Side-chain replacements in a minibinder against an Agenet domain-containing protein

The surface that the binder covers on this Agenet domain-containing protein from Brassiceae is formed by strands and their neighbouring loops, and mixes hydrophobic side chains with charged ones. The binder has 79 residues. All structures and binding effects described here come from prediction, and none has been measured.

Target sequence: MSQTYLPFKDGQTVEVRSFEHGFRGAWFRCKIVRIYKVEGKLYYSLKYLDYENEEIHEQQVFQRFEDEEKEFLMVRPSYPSVHKIKADQELARGSWKVGDFVDWHKDDCYWSGTVSAIKNNGALKVELYPPPRGEGDTCNALSKDLRPSLEWSLEDGWTSPSTDGRQGNVLARET

Starting binder sequence: GSKQTANVKLKDKLAFVLFIYEDGELEILDVFVLPINKNSEWVSVGEEPDKPLTREELEKHFTKEEVDEIYRRILEAVQ

This is the structural model for those sequences.
């Protein structure tokens, strides 16, 4: 039996993604300035919180991913604090592993991918999702810039990614 | 008023509801519907922006039981 979620409202801090080339696979911290409708489509006005300028960007809440017919929700709640605590604990222990699903904090946003190598000096390689879901680069990262990657959907809320492409365990809703 | 959204799962569809809740009053502005067994776009049931939908207008798109469920779930969530 599914729960009703109140995921988004005017004034809320959220994470937003983009399907634009150059930004695929990245999550941005935004504030929803307002939610509105134009010609049957739902929009929000967004302020990008980690950038210095005060520009307001108007974007559709539901967008298509490349040639797919299905529309995807482009917004999710702010990254859950229980998983921030876990990330801090793993940083302290140096416990990232090859194959871990991670978000890499770089250029004022969070890029989703996997740990592809751990070097002798403790630096890591992160492989971003290939196009069209991500930008496909392999990048050098520090453990301090990583957090566990998570999925969000209207149906299941927060879930963990899985290695076989299936939805991971449903995470408890953070309140 | 300040706009909010809620997700309500019905038996055969998802309802993404745009609403205002102030002073104990719930005003549903629109509902975006996705049938669970279809890979289709979310379809708005409302015709005008920012105009509350009446129960009668909602019942053109949902059963009475579905409308009751939408109201109940949202009112529980905002309490």
């Amino acid at each position: 039996m599914s729960q009703t979620y109140l995921p988004f409202k005017d004034g809320q801090t959220v994470e937003v993604r983009s399907f634009e080339h150059g930004f695929r696979g990245a999550w941005f911290r935004c504030k929803i300035v307002r939610i509105y409708k134009v010609e049957g489509k739902l929009y929000y006005s967004l302020k990008y919180l980690d950038y210095e300028n005060e520009e307001i960007h108007e974007q559709q809440v539901f967008q298509r991913f490349e040639d797919e017919e299905k529309e995807f929700l482009m917004v999710r709640p702010s990254y859950p604090s229980v998983h921030k605590i876990k990330a801090d604990q793993e940083l302290a222990r140096g416990s990232w592993k090859v194959g871990d699903f991670v978000d890499w904090h770089k250029d004022d946003c969070y890029w989703s991918g996997t740990v592809s190598a751990i070097k002798n000096n403790g630096a890591l390689k992160v492989e971003l999702y290939p196009p069209p879901r991500g930008e496909g680069d392999t990048c050098n990262a520090l453990s301090k810039d990583l957090r566990p990657s998570l999925e969000w959907s209207l149906e299941d809320g927060w879930t963990s990614p899985s290695t076989d492409g299936r939805q991971g365990n449903v995470l408890a809703r953070e309140t | 008023g300040s706009k909010q959204t809620a997700n309500v799962k019905l038996k055969d569809k998802l309802a993404f509801v745009l609403f205002i809740y102030e002073d104990g009053e719930l005003e549903i502005l629109d509902v975006f519907v996705l049938p669970i067994n279809k890979n289709s776009e979310w379809v708005s049931v409302g015709e005008e922006p920012d105009k509350p939908l009446t129960r009668e207008e909602l019942e053109k798109h949902f059963t009475k039981e579905e409308v009751d469920e939408i109201y109940r779930r949202i009112l529980e969530a905002v309490q």

Each step makes one or more replacements in the running best, initially the starting binder, and is compared with it.

The first step combines F16V and E47L. Binder F16, in the second strand, rests against target F8, L42, F62 and L154, while loop residue E47 only grazes target K37. Predicted binding is essentially unchanged, and the pair is not kept. V16 reaches only F62, and L47 has no steady partner. New contacts elsewhere, including binder F32 against target F62, may offset the lost ring.

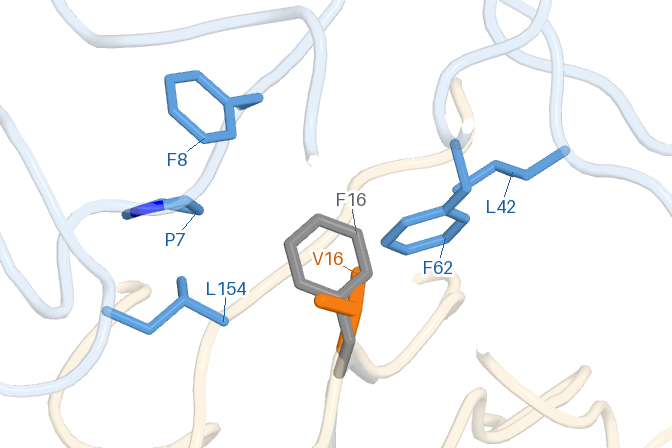
F16V beside target F8, L42, F62 and L154, with the old side chain in gray, the new one in orange and target residues in blue. Throughout, dashed lines are the polar contacts of just the one model drawn; the discussion ignores those that don't recur across predictions.

Next come V8A, in the first strand, and V78E, in the second helix. Binder V8 has no steady target contact, and V78 brushes target L6. The calculation neither favors nor disfavors the pair, which is set aside. Neither new residue engages the target, so little appears to be at stake.

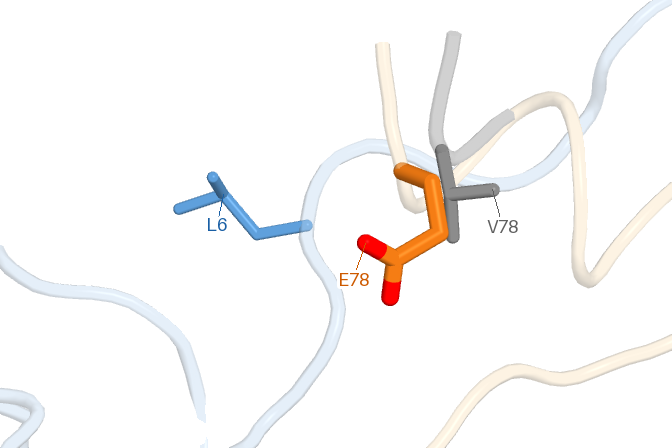
V78E near target L6.

F19M and F32Q together replace aromatic residues in the second and third strands. Binder F19 lies against target L6, and F32 against target K37 and L42. The pair is predicted to impair binding severely and is dropped. No reliable pose emerges, so new contacts cannot be described, nor the loss assigned to either replacement from this step alone.

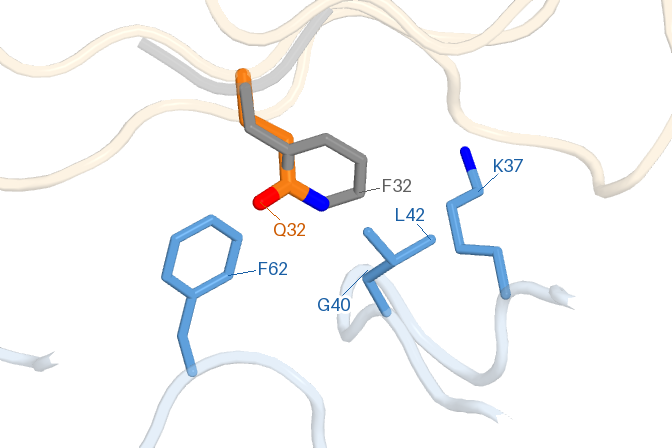
F32Q, with the variant laid onto the earlier design's pose, near target K37, G40, L42 and F62.

N7L changes the first strand, where binder N7 pairs backbone to backbone with target Y5, touches target L154 and hydrogen-bonds to that residue's backbone. The calculation strongly favors the replacement, and it enters the running best. The pose shifts, with L7 settling against target W152 and L154 and binder T5 gaining a hydrogen bond to target Y44. Burying a leucine against these nonpolar side chains is probably worth more than the asparagine's hydrogen bond.

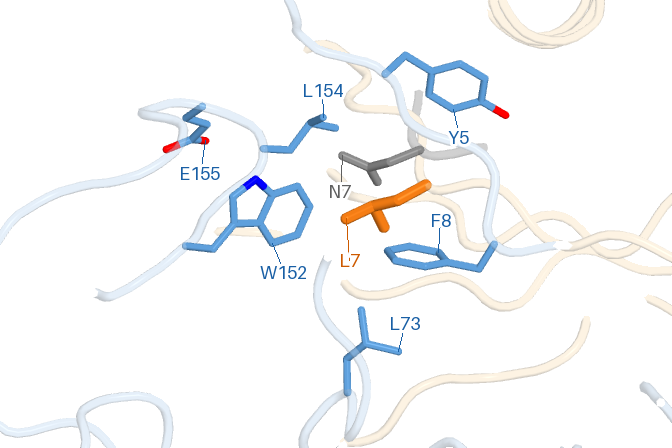
N7L among target Y5, F8, W152 and L154.

The following step joins V8I with P49S. In the shifted pose binder V8 touches target Y5, and loop residue P49 is at the fringe of target K37. The pair is predicted to improve binding, and both replacements are carried forward. I8 lies against target T4. S49 remains peripheral, but the backbone of binder E47 now hydrogen-bonds to target K37, and binder E48 meets target E39. Removing proline may let the loop settle, although this step cannot separate the two replacements.

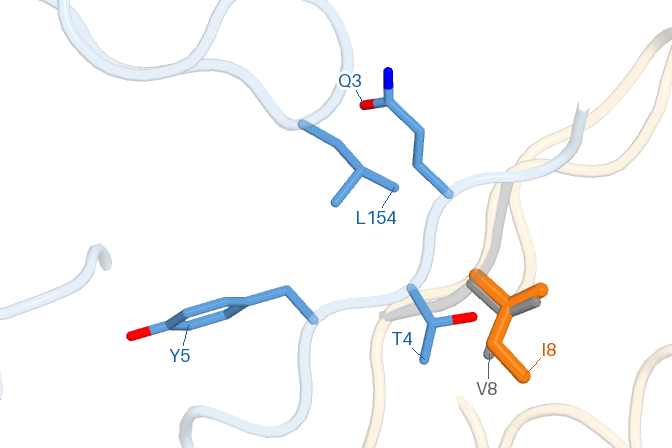
V8I near target Q3, T4, Y5 and L154.

F32Q is then made alone, with binder F32 now resting on target L42 and F62. It is heavily disfavored by the calculation and discarded. Q32 still touches both residues and adds a hydrogen bond to the backbone of target G40, but a polar amide is presumably a poor substitute for a ring on this hydrophobic patch. F32Q could therefore account for the earlier loss with F19M, whose own effect remains unknown.

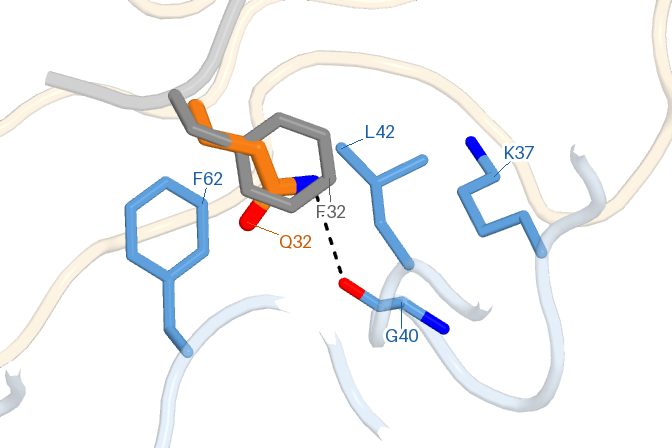
F32Q beside target K37, G40, L42 and F62.

L7T is tested together with R73F. Binder L7 sits against target W152 and L154, its backbone paired with target Y5, while R73, in the second helix, skims target S2 and T4. The combination is predicted to impair binding greatly, so the running best stands. T7 retains L154 but loses W152 and the backbone pairing, and F73 touches S2. The short, polar threonine is the likelier cause, though it is not isolated here.

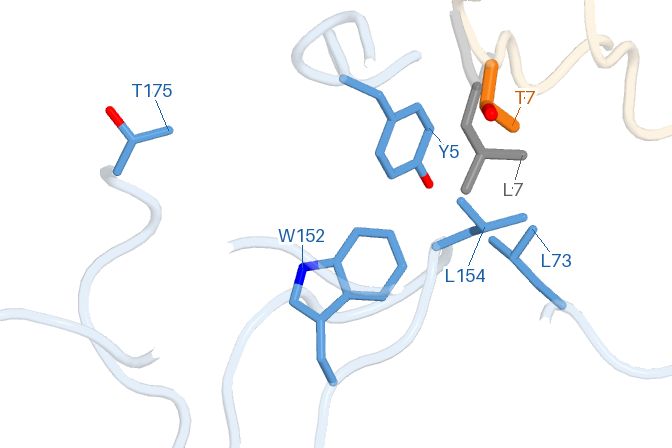
L7T near target Y5, W152 and L154.

R73Q removes the charge from the same binder arginine at the edge of target S2 and T4. Predicted binding stays about level, and the replacement is not adopted. Q73 lies against T4 and hydrogen-bonds to it, a bond that may gain little over bonding to water.

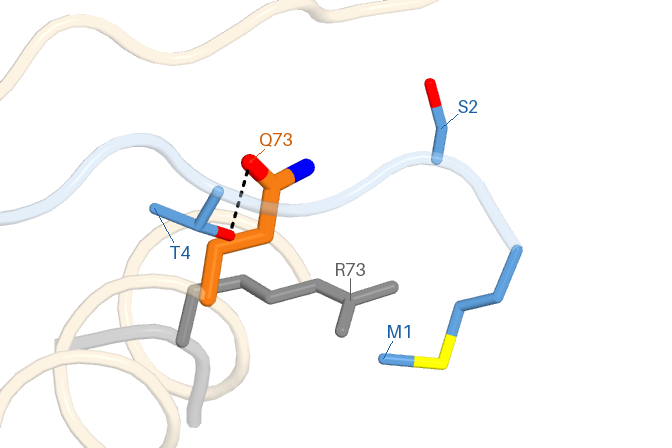
R73Q near target M1, S2 and T4.

L7I exchanges the binder leucine on target W152 and L154 for its isomer. The calculation disfavors it, and leucine stays. I7 keeps L154 and the backbone pairing with target Y5, but no longer reaches W152. Since the two residues are alike in size and hydrophobicity, shape probably matters: isoleucine branches nearer the backbone.

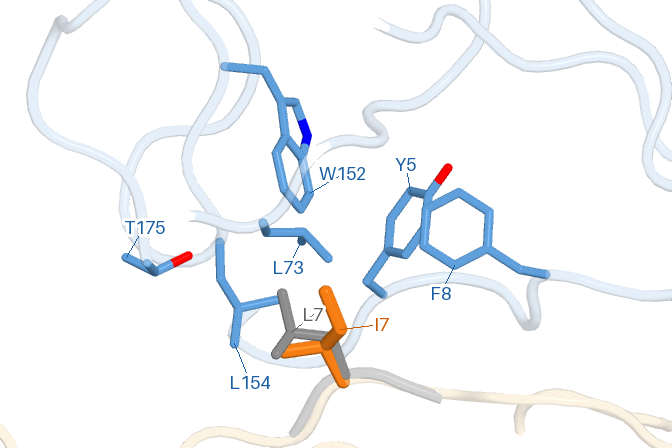
L7I among target Y5, F8, W152 and L154.

In Q4F, a ring replaces the binder's first-strand glutamine, which leans on target K9. This is predicted to impair binding and is not retained. F4 touches the same lysine without finding another partner, and binder E48 loses a hydrogen bond to the backbone of target G40. The contacts do not clearly explain the result.

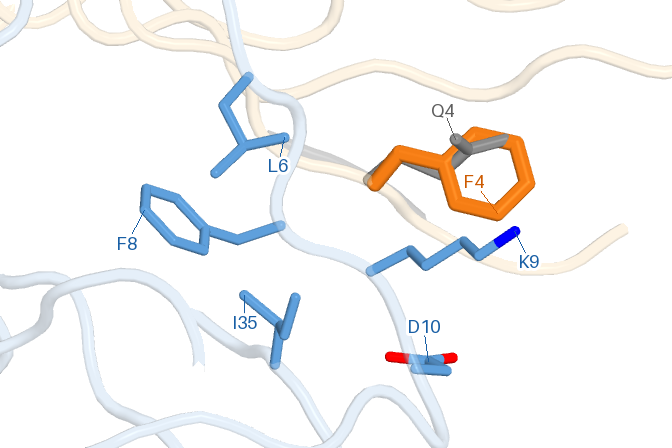
Q4F near target F8, K9, D10 and I35.

I8V reverses an earlier replacement, shortening the binder side chain that touches target T4. The calculation shows no appreciable change, and I8 remains. V8 merely grazes target L154. The contact with T4 thus seems dispensable, which hints that P49S contributed more to their joint gain.

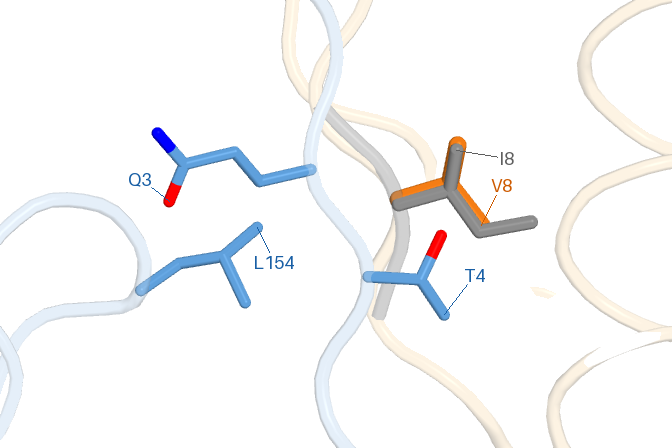
I8V near target Q3, T4 and L154.

R73V puts a small hydrophobic residue in place of the binder arginine bordering target S2 and T4. It is predicted neither to improve nor to impair binding, and is left out. V73 meets target Y5, and the binder's first strand gains backbone bonds to target T4 and L6. Losses elsewhere, including binder A6 and A77 against target L6, may cancel these gains.

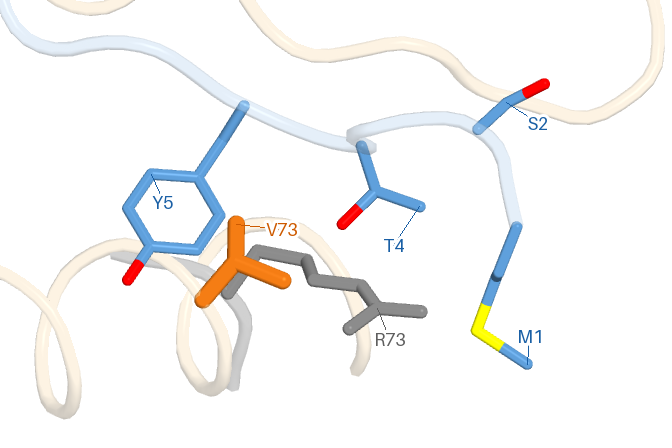
R73V beside target S2, T4 and Y5.

L7V shortens the binder residue that spans target W152 and L154. The calculation strongly disfavors it, and the running best is unchanged. V7 holds only L154, and the backbone pairing with target Y5 is lost. Valine is nonpolar but apparently too short to reach the tryptophan.

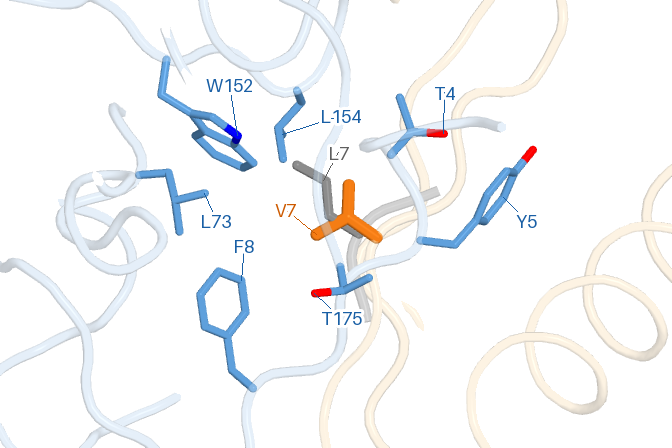
L7V among target Y5, F8, W152 and L154.

W42F and E47I both alter binder loop residues. W42 lies against target F62 and E71 and forms hydrogen bonds with E71, while the backbone of E47 bonds to target K37. Together they are predicted to impair binding severely, and neither is kept. The variant cannot be placed on the target with confidence. Phenylalanine lacks the ring NH that tryptophan can offer to the E71 backbone, a plausible cause, but E47I may also contribute.

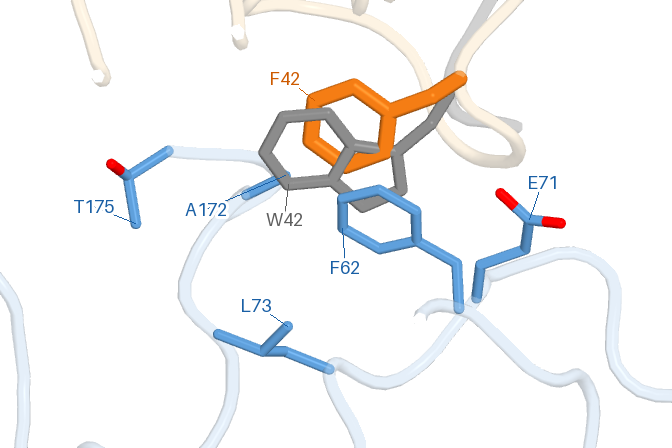
W42F near target F62 and E71.

Another step couples L34Y with R73L. Binder L34, in the third strand, has no steady partner, and R73 again only skirts target S2 and T4. The pair is favored by the calculation and joins the running best. Y34 comes just within reach of target K70 and E71, and binder L73 rests on target T4 and Y5. Binder A6 and I8 also meet Y5, and the backbone of L7 pairs with target L6. Closer packing around Y5 may explain the gain, but V73 reached that ring without predicted benefit, and neither replacement is isolated.

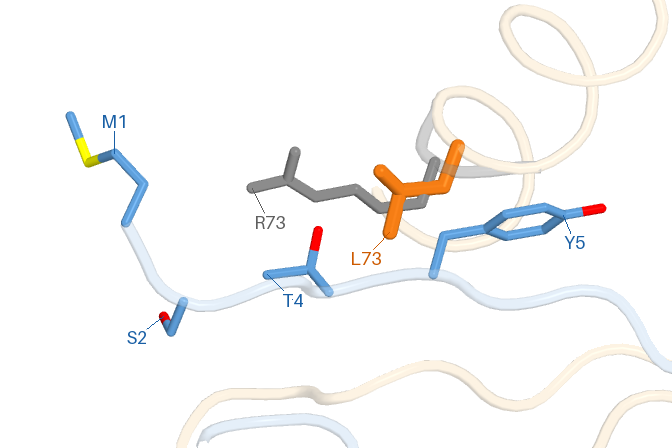
R73L beside target S2, T4 and Y5.

L7N restores the original asparagine in place of the binder leucine on target W152 and L154. It is predicted to impair binding greatly, and leucine is retained. N7 touches L154 but not W152, and its backbone pairs with target Y5 instead of L6. The reversal supports the inference that reaching W152 matters, even with the later replacements present.

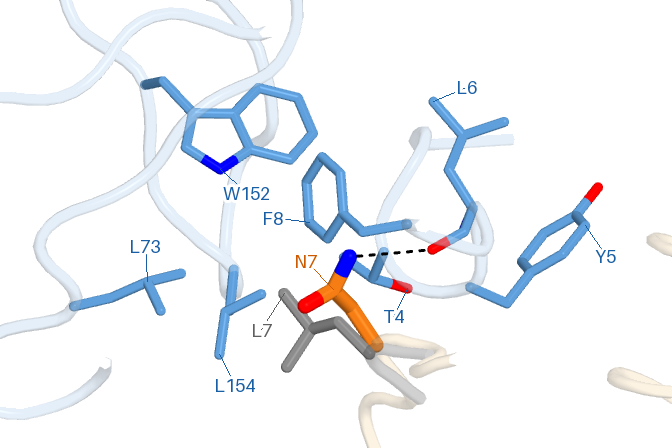
L7N among target Y5, L6, W152 and L154.

The best design overall carries N7L, V8I, L34Y, P49S and R73L. Its interface is modelled with confidence, and it is predicted to bind far better than the starting binder.

Final binder sequence: GSKQTALIKLKDKLAFVLFIYEDGELEILDVFVYPINKNSEWVSVGEESDKPLTREELEKHFTKEEVDEIYRLILEAVQ

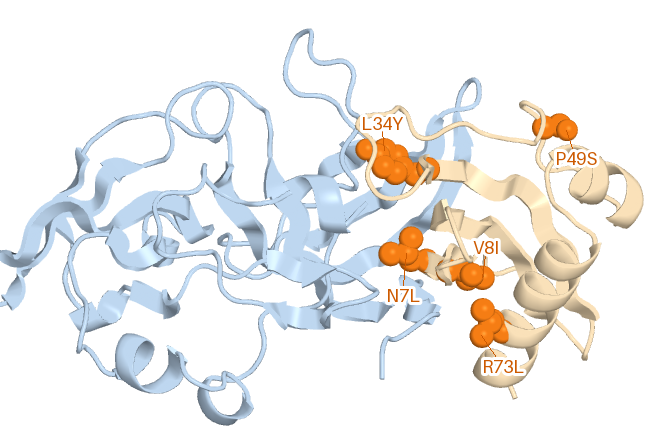
The whole final complex, with the target in pale blue, the binder in pale orange and side chains that differ from the start as orange spheres.

For this target, the predictions favor a binder strand paired with the backbone from target T4 to F8, supported by well-fitted hydrophobic side chains. The clearest preference is leucine at binder position 7, the only residue tried there that reaches target W152 as well as L154. Polar residues, and those branched next to the backbone, are best avoided there. Position 32 favors phenylalanine over glutamine against target L42 and F62. Binder W42, on target F62 and E71, is worth preserving, although it was changed only in combination.

Elsewhere the predictions are more permissive. Binder F16 covers much of the hydrophobic surface, yet valine is tolerated alongside E47L, and position 8 accepts small or medium aliphatic residues. Leucine at 73 with tyrosine at 34 is favored as a pair, and serine at 49 more tentatively, while phenylalanine at 4 is disfavored. Salt bridges from binder K9, D30 and E41 to target E155, K37 and R64, respectively, complete the modelled interface, but remain untested.